The target is the RRM domain of Multiple RNA-binding domain-containing protein 1 from *Kluyveromyces lactis*.

Target sequence: VSIFIKNLNFSTTSQQLTEKFKPFNGFVVAQVKTKPDPKQPGKTLSMGFGFAEFKTKEQANAVISAMEGTILDGHKLQLKLSHR

Starting antibody Fv, the first template, numbered sequentially along each chain: VH: QVQLPESGPRLVKPSETLSLTCSVSGESISSNIYIWTWIRQHPGKGLEWIGNILSNGDTDYSPSLKTRLTISIDTSKNQFYLRLNSATAADTAVYYCARVDYEMVSPSYVHLIIDVWGQGTTVTVSS VL: DIVMTQSPLSLPVTPGEPASISCRSSQSHVHSDGKIYVDWYLQKPGQSPQLLIYLTSNRASGVPDRFSGSGSGTYFTLKISRVEAEDVGVYYCMQSSENIITFGQGTKVEIK

Predicted structure:
Amino acid sequence: VSIFIKNLNFSTTSQQLTEKFKPFNGFVVAQVKTKPDPKQPGKTLSMGFGFAEFKTKEQANAVISAMEGTILDGHKLQLKLSHR
Amino acid sequence: QVQLPESGPRLVKPSETLSLTCSVSGESISSNIYIWTWIRQHPGKGLEWIGNILSNGDTDYSPSLKTRLTISIDTSKNQFYLRLNSATAADTAVYYCARVDYEMVSPSYVHLIIDVWGQGTTVTVSS
Amino acid sequence: DIVMTQSPLSLPVTPGEPASISCRSSQSHVHSDGKIYVDWYLQKPGQSPQLLIYLTSNRASGVPDRFSGSGSGTYFTLKISRVEAEDVGVYYCMQSSENIITFGQGTKVEIK
Repeated sequence: VSIFIKNLNFSTTSQQLTEKFKPFNGFVVAQVKTKPDPKQPGKTLSMGFGFAEFKTKEQANAVISAMEGTILDGHKLQLKLSHR
Repeated sequence: QVQLPESGPRLVKPSETLSLTCSVSGESISSNIYIWTWIRQHPGKGLEWIGNILSNGDTDYSPSLKTRLTISIDTSKNQFYLRLNSATAADTAVYYCARVDYEMVSPSYVHLIIDVWGQGTTVTVSS
Repeated sequence: DIVMTQSPLSLPVTPGEPASISCRSSQSHVHSDGKIYVDWYLQKPGQSPQLLIYLTSNRASGVPDRFSGSGSGTYFTLKISRVEAEDVGVYYCMQSSENIITFGQGTKVEIK
């Protein structure tokens, strides 16, 4: 079950997301979504959003309840379940 | 209530640059929640997407316009801009700015949704 | 590039009767692991477009339940169960993939 994470600072890394979400029960993986930087070959740009996967919907909802609106790198996180 | 008025010259001469401003009100464009977008509509024809910009200046452009197109953003003014070089009569259209939200379908697919549109401004390219 | 093709391009309707608009994509998926999802927009006379349906079948906030969307693969349909006079305008289907947005040509719905 995936949680969509919006309003990330463009500097926030997948490692930072992992450290924030890993302590919750059922954690599987977290990533910032990136794209290749057209101006700097071999580099990537953050898209300003990411996801965190959990084993069950109940675990994901508990995470959303705990983390919605918290601050990461100066940005207030928005969390919602993916459309599945 | 979020509003996205477009402004700029209504008449542009061929070969000159078409320039428009979208002035966002009712929310800050510096957040990373939304994508900011230009769309146009040719006389008697349908909608054509022009391009997107994020608050950090990152862009995605329509392949058909990419070589002539610059979209930029000024978060301190809460505005984003369209510049289309080497204008021709084919660029005559109603130009919209718009707000795009996105929904995650899966970790590999994020769907774009245009949820707020500007009122549109007509630009005529004529000699 | 994905091309979205609408049919019909002009749809005269009688109030109270059903209407159906189709949208066909040139490809059945966006990525090796993804499907195409279609959004529908209505542009009423003299207005900007407004969202009706997103992700193929979800009605946007405030959209009457006489509007429904369906489809999969390359073929998508917007249905109006009973047309009202206020439903006139141009209907557009739309898809997005790899941050590129593509619209159909539009279907003009008008009272006959």

Every structure and every shift in binding below is computed, taken from how a structure prediction model rates each mutant's interface; nothing is measured.

## Heavy D101S and V110F

Which direction does binding move with heavy D101S and V110F, both in CDR-H3?

Prediction: Nowhere; it stays about flat, and the template is kept. Heavy Asp101 forms a salt bridge with target Lys6, and Ser101 has no steady contact. Heavy Val110 packs against target Phe4 and Phe49; Phe110 keeps both and adds Lys33. The larger aromatic surface may offset the lost charge pair, but the two changes are not separated.

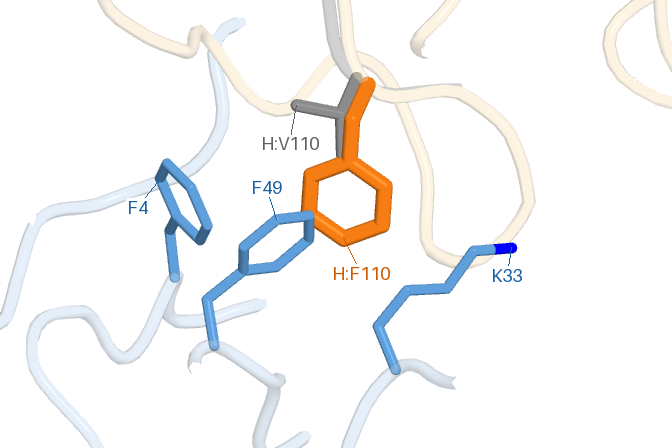
Heavy V110F near target Phe4, Lys33 and Phe49, with the old side chain gray, the new one orange and the target blue. These views use one predicted model apiece and draw its polar contacts as dashes; a bond that most other predictions lack is treated as absent in the text.

## Heavy N32L and light Y54T

Briefly: heavy N32L in CDR-H1 with light Y54T in the framework, and binding?

Prediction: Impairs it, so the template stays. The side chain of heavy Asn32 hydrogen-bonds to the backbone of target Leu8 and packs on Asn7 and Phe10. Leu32 keeps only the Phe10 packing and its own backbone's bond to Asn7. Light Tyr54 merely grazes target His83, and Thr54 has no steady contact. Heavy Asp60 also loses its salt bridge with target Lys35. A likely factor is that leucine, being nonpolar, cannot replace asparagine's side-chain hydrogen bond.

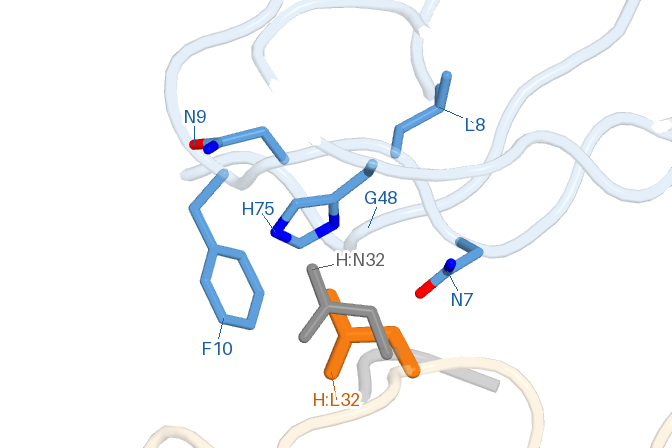
Heavy N32L near target Asn7, Leu8, Asn9, Phe10, Gly48 and His75.

## Heavy Y102K

Describe the binding consequence of the heavy Y102K mutant, in CDR-H3.

Prediction: Improvement. This mutant becomes the template. Heavy Tyr102 packs on target Phe4 and Phe49; Lys102 still does, and its backbone gains a hydrogen bond to target Lys6. That bond may contribute, since the new positive charge has no acidic partner in the model.

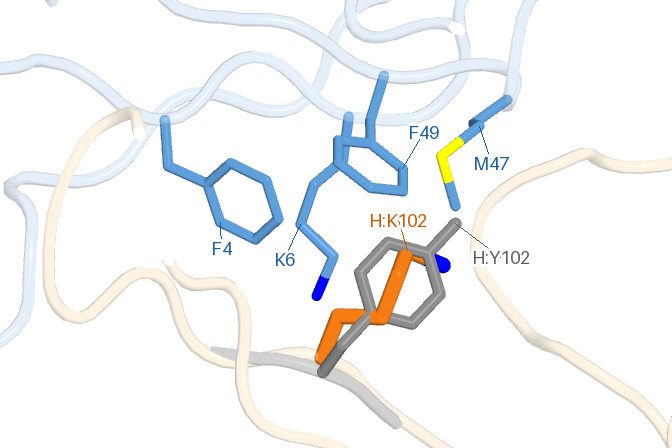
Heavy Y102K near target Phe4, Lys6, Met47 and Phe49.

## Heavy L54F

Which direction does binding move with heavy L54F, in CDR-H2?

Prediction: Downward, so the template stays. Heavy Leu54 packs on target Phe10, whereas Phe54 packs on Met47 instead. Both contacts are hydrophobic, so the larger ring perhaps gives up one useful partner for another without a net gain.

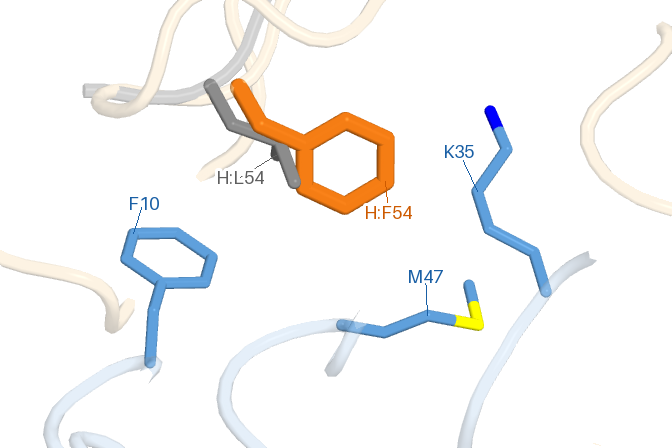
Heavy L54F near target Phe10, Lys35 and Met47.

## Heavy D60R, E103I, V105M and P107I

Briefly: heavy D60R in CDR-H2, with E103I, V105M and P107I in CDR-H3, and binding?

Prediction: Impairs it, severely, and the template stays. Heavy Asp60 and Glu103 form salt bridges with target Lys35 and Lys80. Arg60 has no steady contact, and Ile103 packs on His83 instead. Position 105 shifts its packing from target Arg84 to His83. Ile107 keeps Phe51 and adds Glu53, but loses the backbone hydrogen bond to Lys33. Removing two acids that face lysines probably hurts, though the four changes cannot be told apart.

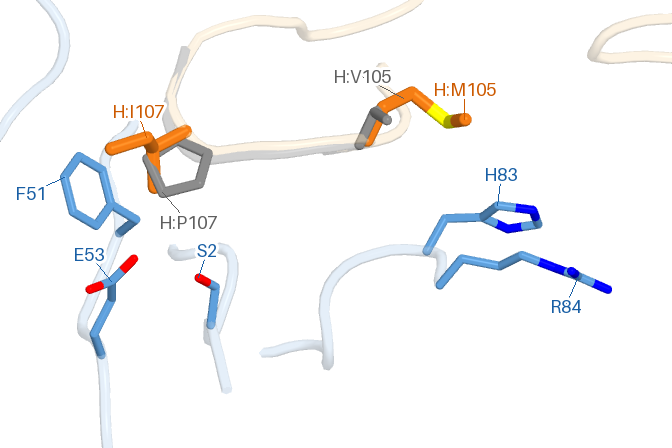
Heavy P107I and V105M near target Ser2, Phe51, Glu53, His83 and Arg84.

## Heavy I33N, M104L, V105H and V110M

Describe the binding consequence of heavy I33N in CDR-H1, with M104L, V105H and V110M in CDR-H3.

Prediction: Decline, and a large one; the template stays. Heavy Ile33 packs on target Asn7 and Gln78, while Asn33 packs on Lys6 and hydrogen-bonds to Gln78. Leu104 keeps its packing on Phe4, Phe51 and Ser82 but loses the backbone pairing with His83. His105 still packs on Arg84 and adds a side-chain bond to its backbone. Met110 leaves Phe4 and Phe49 for Met47. Lost hydrophobic contact with the two phenylalanines may matter, but no single change can be blamed.

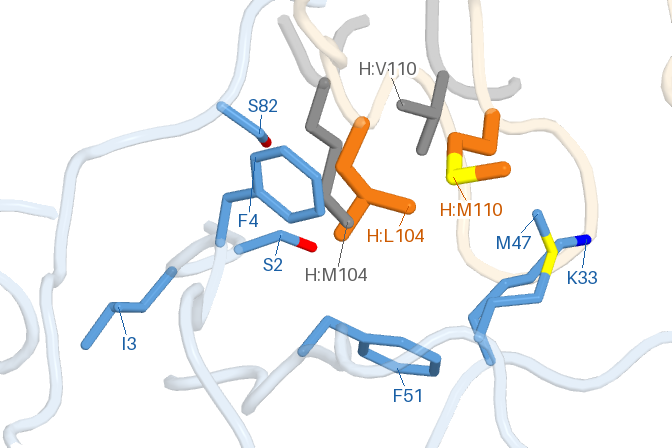
Heavy M104L and V110M near target Ser2, Ile3, Phe4, Lys33, Met47, Phe51 and Ser82.

## Heavy D101Y, K102R, V105N and light N58Q

Which direction does binding move with heavy D101Y, K102R and V105N in CDR-H3, plus light N58Q in CDR-L2?

Prediction: Downward, by a wide margin, and the template stays. In the template, heavy Asp101 pairs with target Lys6, Lys102 packs on Phe4 and Phe49, Val105 packs on Arg84, and light Asn58 has no steady contact. The model cannot place this mutant reliably on the target, so its new contacts cannot be read and the cause stays open.

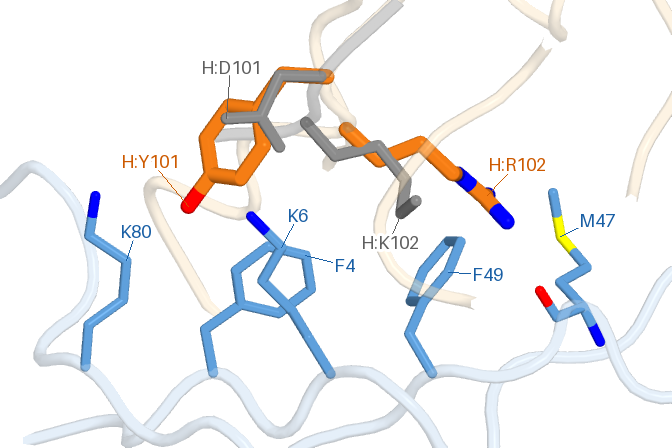
Heavy K102R and D101Y, laid onto the earlier design's pose, near target Phe4, Lys6, Met47, Phe49 and Lys80.

## Heavy N56K

Briefly: heavy N56K in CDR-H2, and binding?

Prediction: Impairs it, so the template stays. Heavy Asn56 packs on target Phe10, and Lys56 does too. Nearby, however, heavy Asp58 loses its salt bridge with target Lys35, while heavy Met104 gains packing on Ser2. An extra positive charge probably suits this lysine-bearing part of the target poorly.

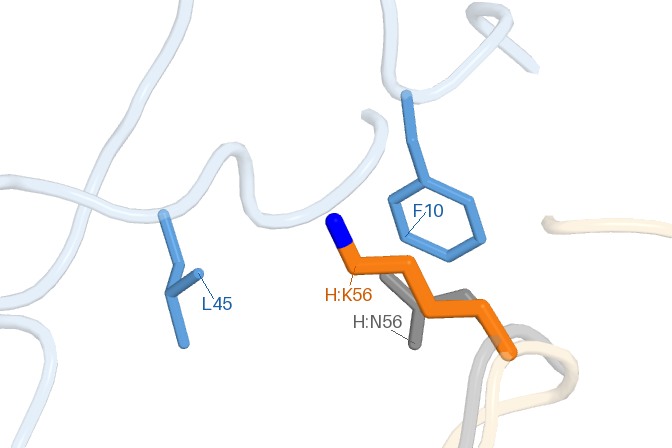
Heavy N56K near target Phe10 and Leu45.

## Heavy P107L

Describe the binding consequence of the heavy P107L mutant, in CDR-H3.

Prediction: Decline; the template stays. Heavy Pro107 packs on target Phe51 and its backbone hydrogen-bonds to Lys33. Leu107 keeps Phe51 and adds Glu53, but the backbone bond is gone. That loss may contribute, though the contacts do not settle the matter.

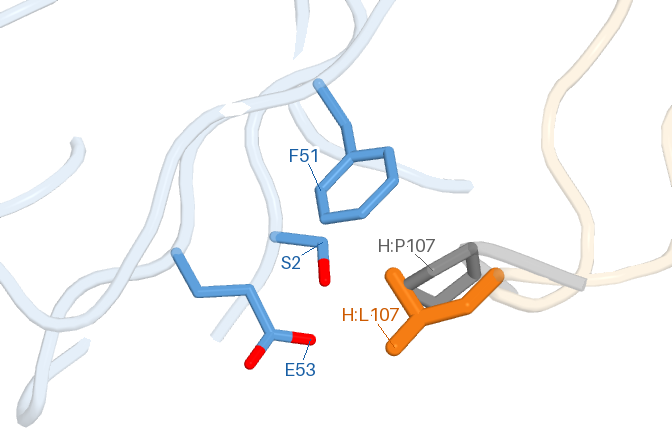
Heavy P107L near target Ser2, Phe51 and Glu53.

## Heavy N32S

Which direction does binding move with heavy N32S, in CDR-H1?

Prediction: Nowhere; it stays about flat, and the template is kept. Like Asn32, Ser32 bonds through its side chain to the backbone of target Leu8, and it adds Gly48. It packs on Phe10 and Gly48 rather than Asn7 and Phe10, and its backbone bond to Asn7 remains. Serine is smaller but still polar, which plausibly explains the even result.

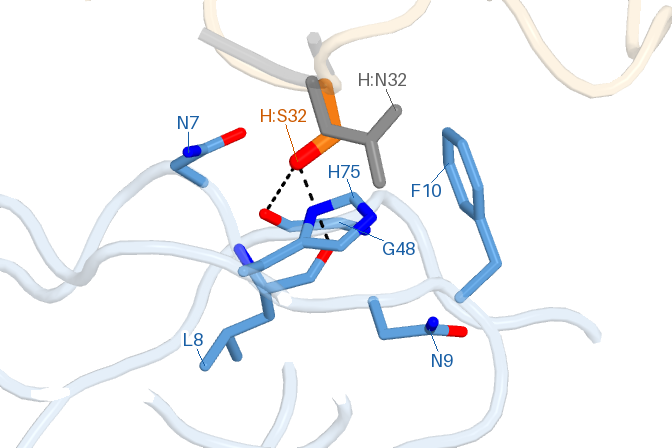
Heavy N32S near target Asn7, Leu8, Asn9, Phe10, Gly48 and His75.

## Heavy S55A, P107L, S108R and light L55I

Briefly: heavy S55A in CDR-H2, P107L and S108R in CDR-H3, and light L55I in CDR-L2, and binding?

Prediction: Impairs it, so the template stays. The contacts hardly move. Heavy position 55 grazes target Phe10 before and after, Leu107 keeps both the Phe51 packing and the backbone bond to Lys33, and light Ile55 packs on His83 as Leu55 does. Heavy Ser108 touches Lys33 lightly, and Arg108 has no steady contact. These contacts do not explain the decline.

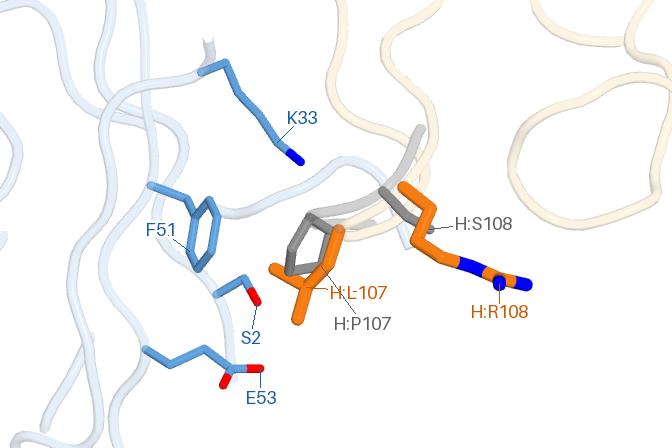
Heavy P107L and S108R near target Ser2, Lys33, Phe51 and Glu53.

## Heavy N32S and D58Y

Describe the binding consequence of heavy N32S in CDR-H1 with D58Y in CDR-H2.

Prediction: Improvement. This mutant becomes the template. Ser32 again bonds to the backbones of target Leu8 and Gly48, though its own backbone's bond to Asn7 is lost. Heavy Asp58 has a salt bridge with Lys35; Tyr58 instead packs on Lys35, Pro38, Leu45 and Met47. Heavy Leu54 now packs on Met47, and Asn56 bonds to the backbone of Ser46, while Asp60 loses its salt bridge with Lys35. N32S alone is about neutral on this same template, so D58Y, alone or in combination, probably brings the gain through its large aromatic surface.

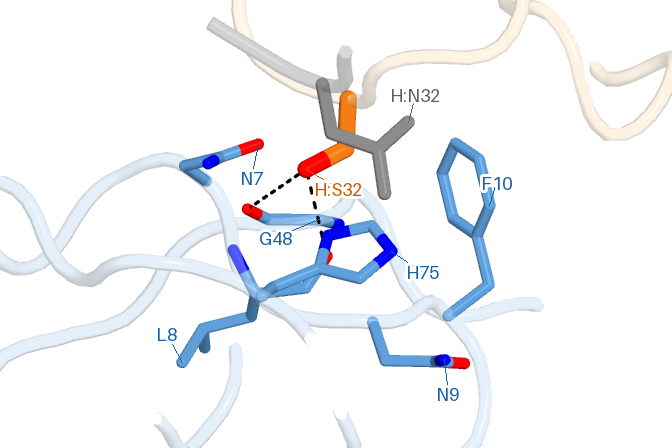
Heavy N32S near target Asn7, Leu8, Asn9, Phe10, Gly48 and His75.

## Heavy I33V

Which direction does binding move with heavy I33V, in CDR-H1?

Prediction: Nowhere; it stays about flat, and the template is kept. Heavy Ile33 packs on target Asn7 and Gln78, and Val33 keeps only Asn7. Valine is slightly smaller but equally nonpolar, so a small effect is plausible.

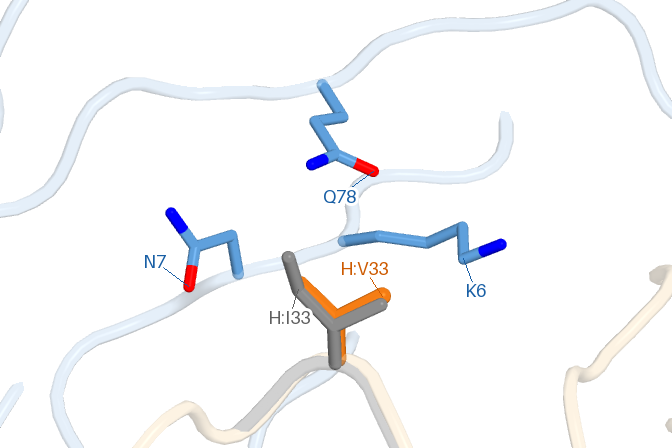
Heavy I33V near target Lys6, Asn7 and Gln78.

## Heavy S32D, K102N, P107T and light N99R

Briefly: heavy S32D in CDR-H1, K102N and P107T in CDR-H3, and light N99R in CDR-L3, and binding?

Prediction: Impairs it, severely, and the template stays. Heavy Asp32 bonds to the backbone of target Phe10 instead of Leu8 and Gly48. Asn102 keeps Phe4 and the backbone bond to Lys6 but loses Phe49. Thr107 keeps Phe51, loses Ser2 and gains a backbone bond to Lys33. Light Asn99 only grazes Lys35, whereas Arg99 packs on it, like charge against like. That repulsion may contribute, but the changes are not separated.

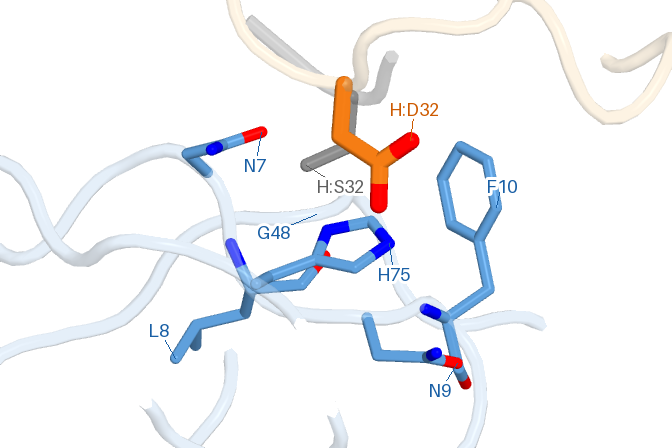
Heavy S32D near target Asn7, Leu8, Asn9, Phe10, Gly48 and His75.

## Heavy M104L

Describe the binding consequence of the heavy M104L mutant, in CDR-H3.

Prediction: Decline; the template stays. Heavy Met104 packs on target Phe4, Phe51 and Ser82. Leu104 loses Phe51 but keeps the others and the backbone pairing with His83. Heavy Pro107 also loses Ser2. The reduced hydrophobic contact is a plausible reason.

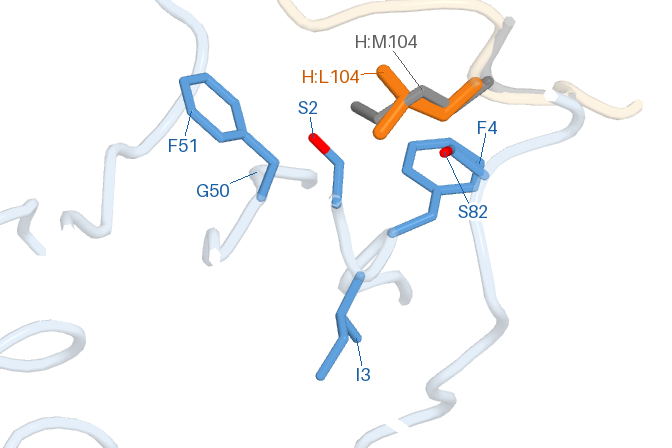
Heavy M104L near target Ser2, Ile3, Phe4, Gly50, Phe51 and Ser82.

## Heavy I33V, L54F, S55A and light S96D

Which direction does binding move with heavy I33V in CDR-H1, L54F and S55A in CDR-H2, and light S96D in CDR-L3?

Prediction: Upward. This mutant becomes the template. Heavy Val33 packs on target Asn7 and Gln78 as Ile33 does, and Phe54 stays on Met47, where Leu54 already sits. Ala55 packs on Phe10, which Ser55 only grazes. Light position 96 has no steady contact either way. I33V alone is about neutral on this same template, so the gain probably needs the other changes; nonpolar Ala55 against Phe10 may help.

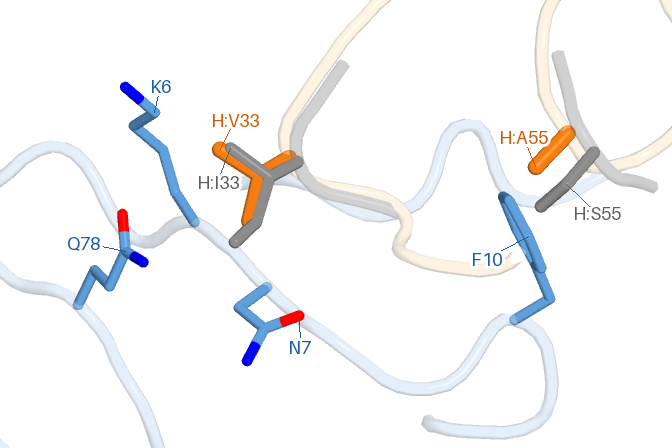
Heavy I33V and S55A near target Lys6, Asn7, Phe10 and Gln78.

## Heavy K102V

Briefly: heavy K102V in CDR-H3, and binding?

Prediction: No clear effect, so the template stays. Heavy Lys102 packs on target Phe4 and Phe49, with a backbone bond to Lys6. Val102 keeps all of this and also packs on Lys6. The lysine's charge therefore seems dispensable here.

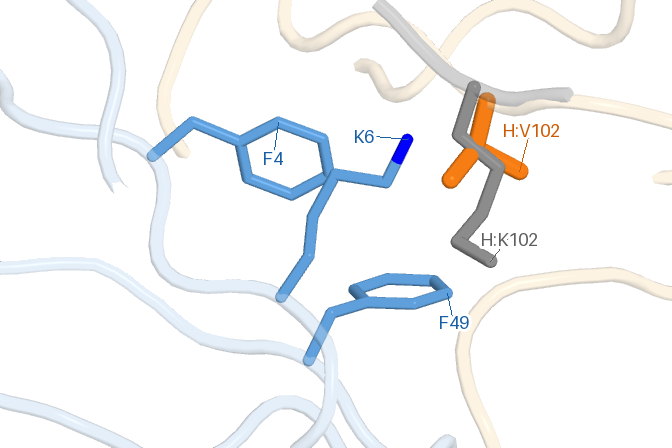
Heavy K102V near target Phe4, Lys6 and Phe49.

## Heavy S31Y, S32D, Y58K and V105I

Describe the binding consequence of heavy S31Y and S32D in CDR-H1, Y58K in CDR-H2 and V105I in CDR-H3.

Prediction: Decline, and a large one; the template stays. Heavy Ser31 grazes target Asn7, while Tyr31 packs on Asn7 and His75. Asp32 still packs on Phe10 and Gly48 but loses the bonds to the Leu8 and Gly48 backbones. Tyr58 packs on Lys35, Pro38, Leu45 and Met47; Lys58 keeps only Lys35, a like charge. Ile105 trades packing on Arg84 for a backbone pairing with it. Lost aromatic contact and added repulsion at position 58 may weigh most, though the changes are not separated.

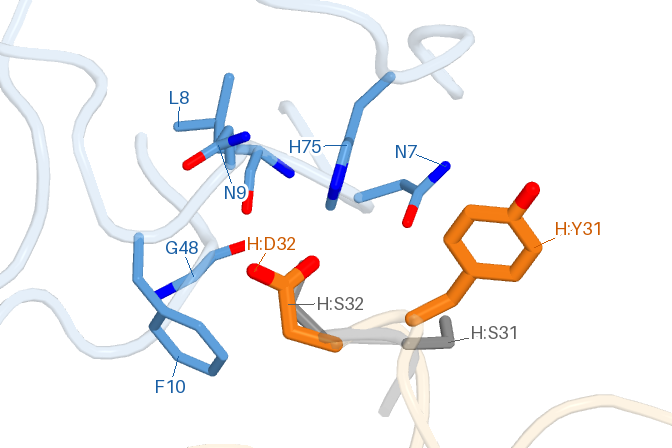
Heavy S32D and S31Y near target Asn7, Leu8, Asn9, Phe10, Gly48 and His75.

## The last template

Which design is predicted to bind best overall?

Prediction: The mutant carrying heavy I33V, L54F, S55A and light S96D, built on the earlier Y102K, N32S and D58Y. It is rated far above the starting antibody.

Final design: VH: QVQLPESGPRLVKPSETLSLTCSVSGESISSSVYIWTWIRQHPGKGLEWIGNIFANGYTDYSPSLKTRLTISIDTSKNQFYLRLNSATAADTAVYYCARVDKEMVSPSYVHLIIDVWGQGTTVTVSS VL: DIVMTQSPLSLPVTPGEPASISCRSSQSHVHSDGKIYVDWYLQKPGQSPQLLIYLTSNRASGVPDRFSGSGSGTYFTLKISRVEAEDVGVYYCMQDSENIITFGQGTKVEIK

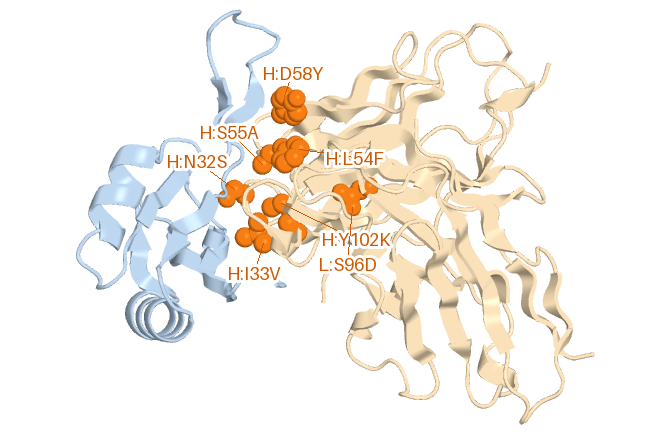
The whole final complex, target pale blue and binder pale orange, with side chains that differ from the start as orange spheres.

## What this target wants

What do the predictions favor in a binder for this target?

Prediction: Mostly a heavy chain that covers the target's exposed hydrophobic residues and respects its many lysines. At heavy 32, a small polar side chain that bonds to the target backbone is favored; leucine and aspartate appear only in weaker mutants, each alongside other changes. At heavy 33, valine serves about as well as isoleucine. At heavy 58, tyrosine looks best, spread over Lys35, Pro38, Leu45 and Met47. Phenylalanine at heavy 54 depends on context: it is worse alone in an earlier template, yet part of a later gain.

In CDR-H3, methionine at 104 and proline at 107 are the safer choices, since leucine alone weakens predicted binding at either. Position 102 accepts lysine or valine against Phe4 and Phe49. Acids facing lysines, such as Glu103 with Lys80, are worth keeping, although their loss is tested only in combination. Added positive charge near Lys35 is best avoided: N56K is worse alone, and light N99R and heavy Y58K both occur in much weaker mutants.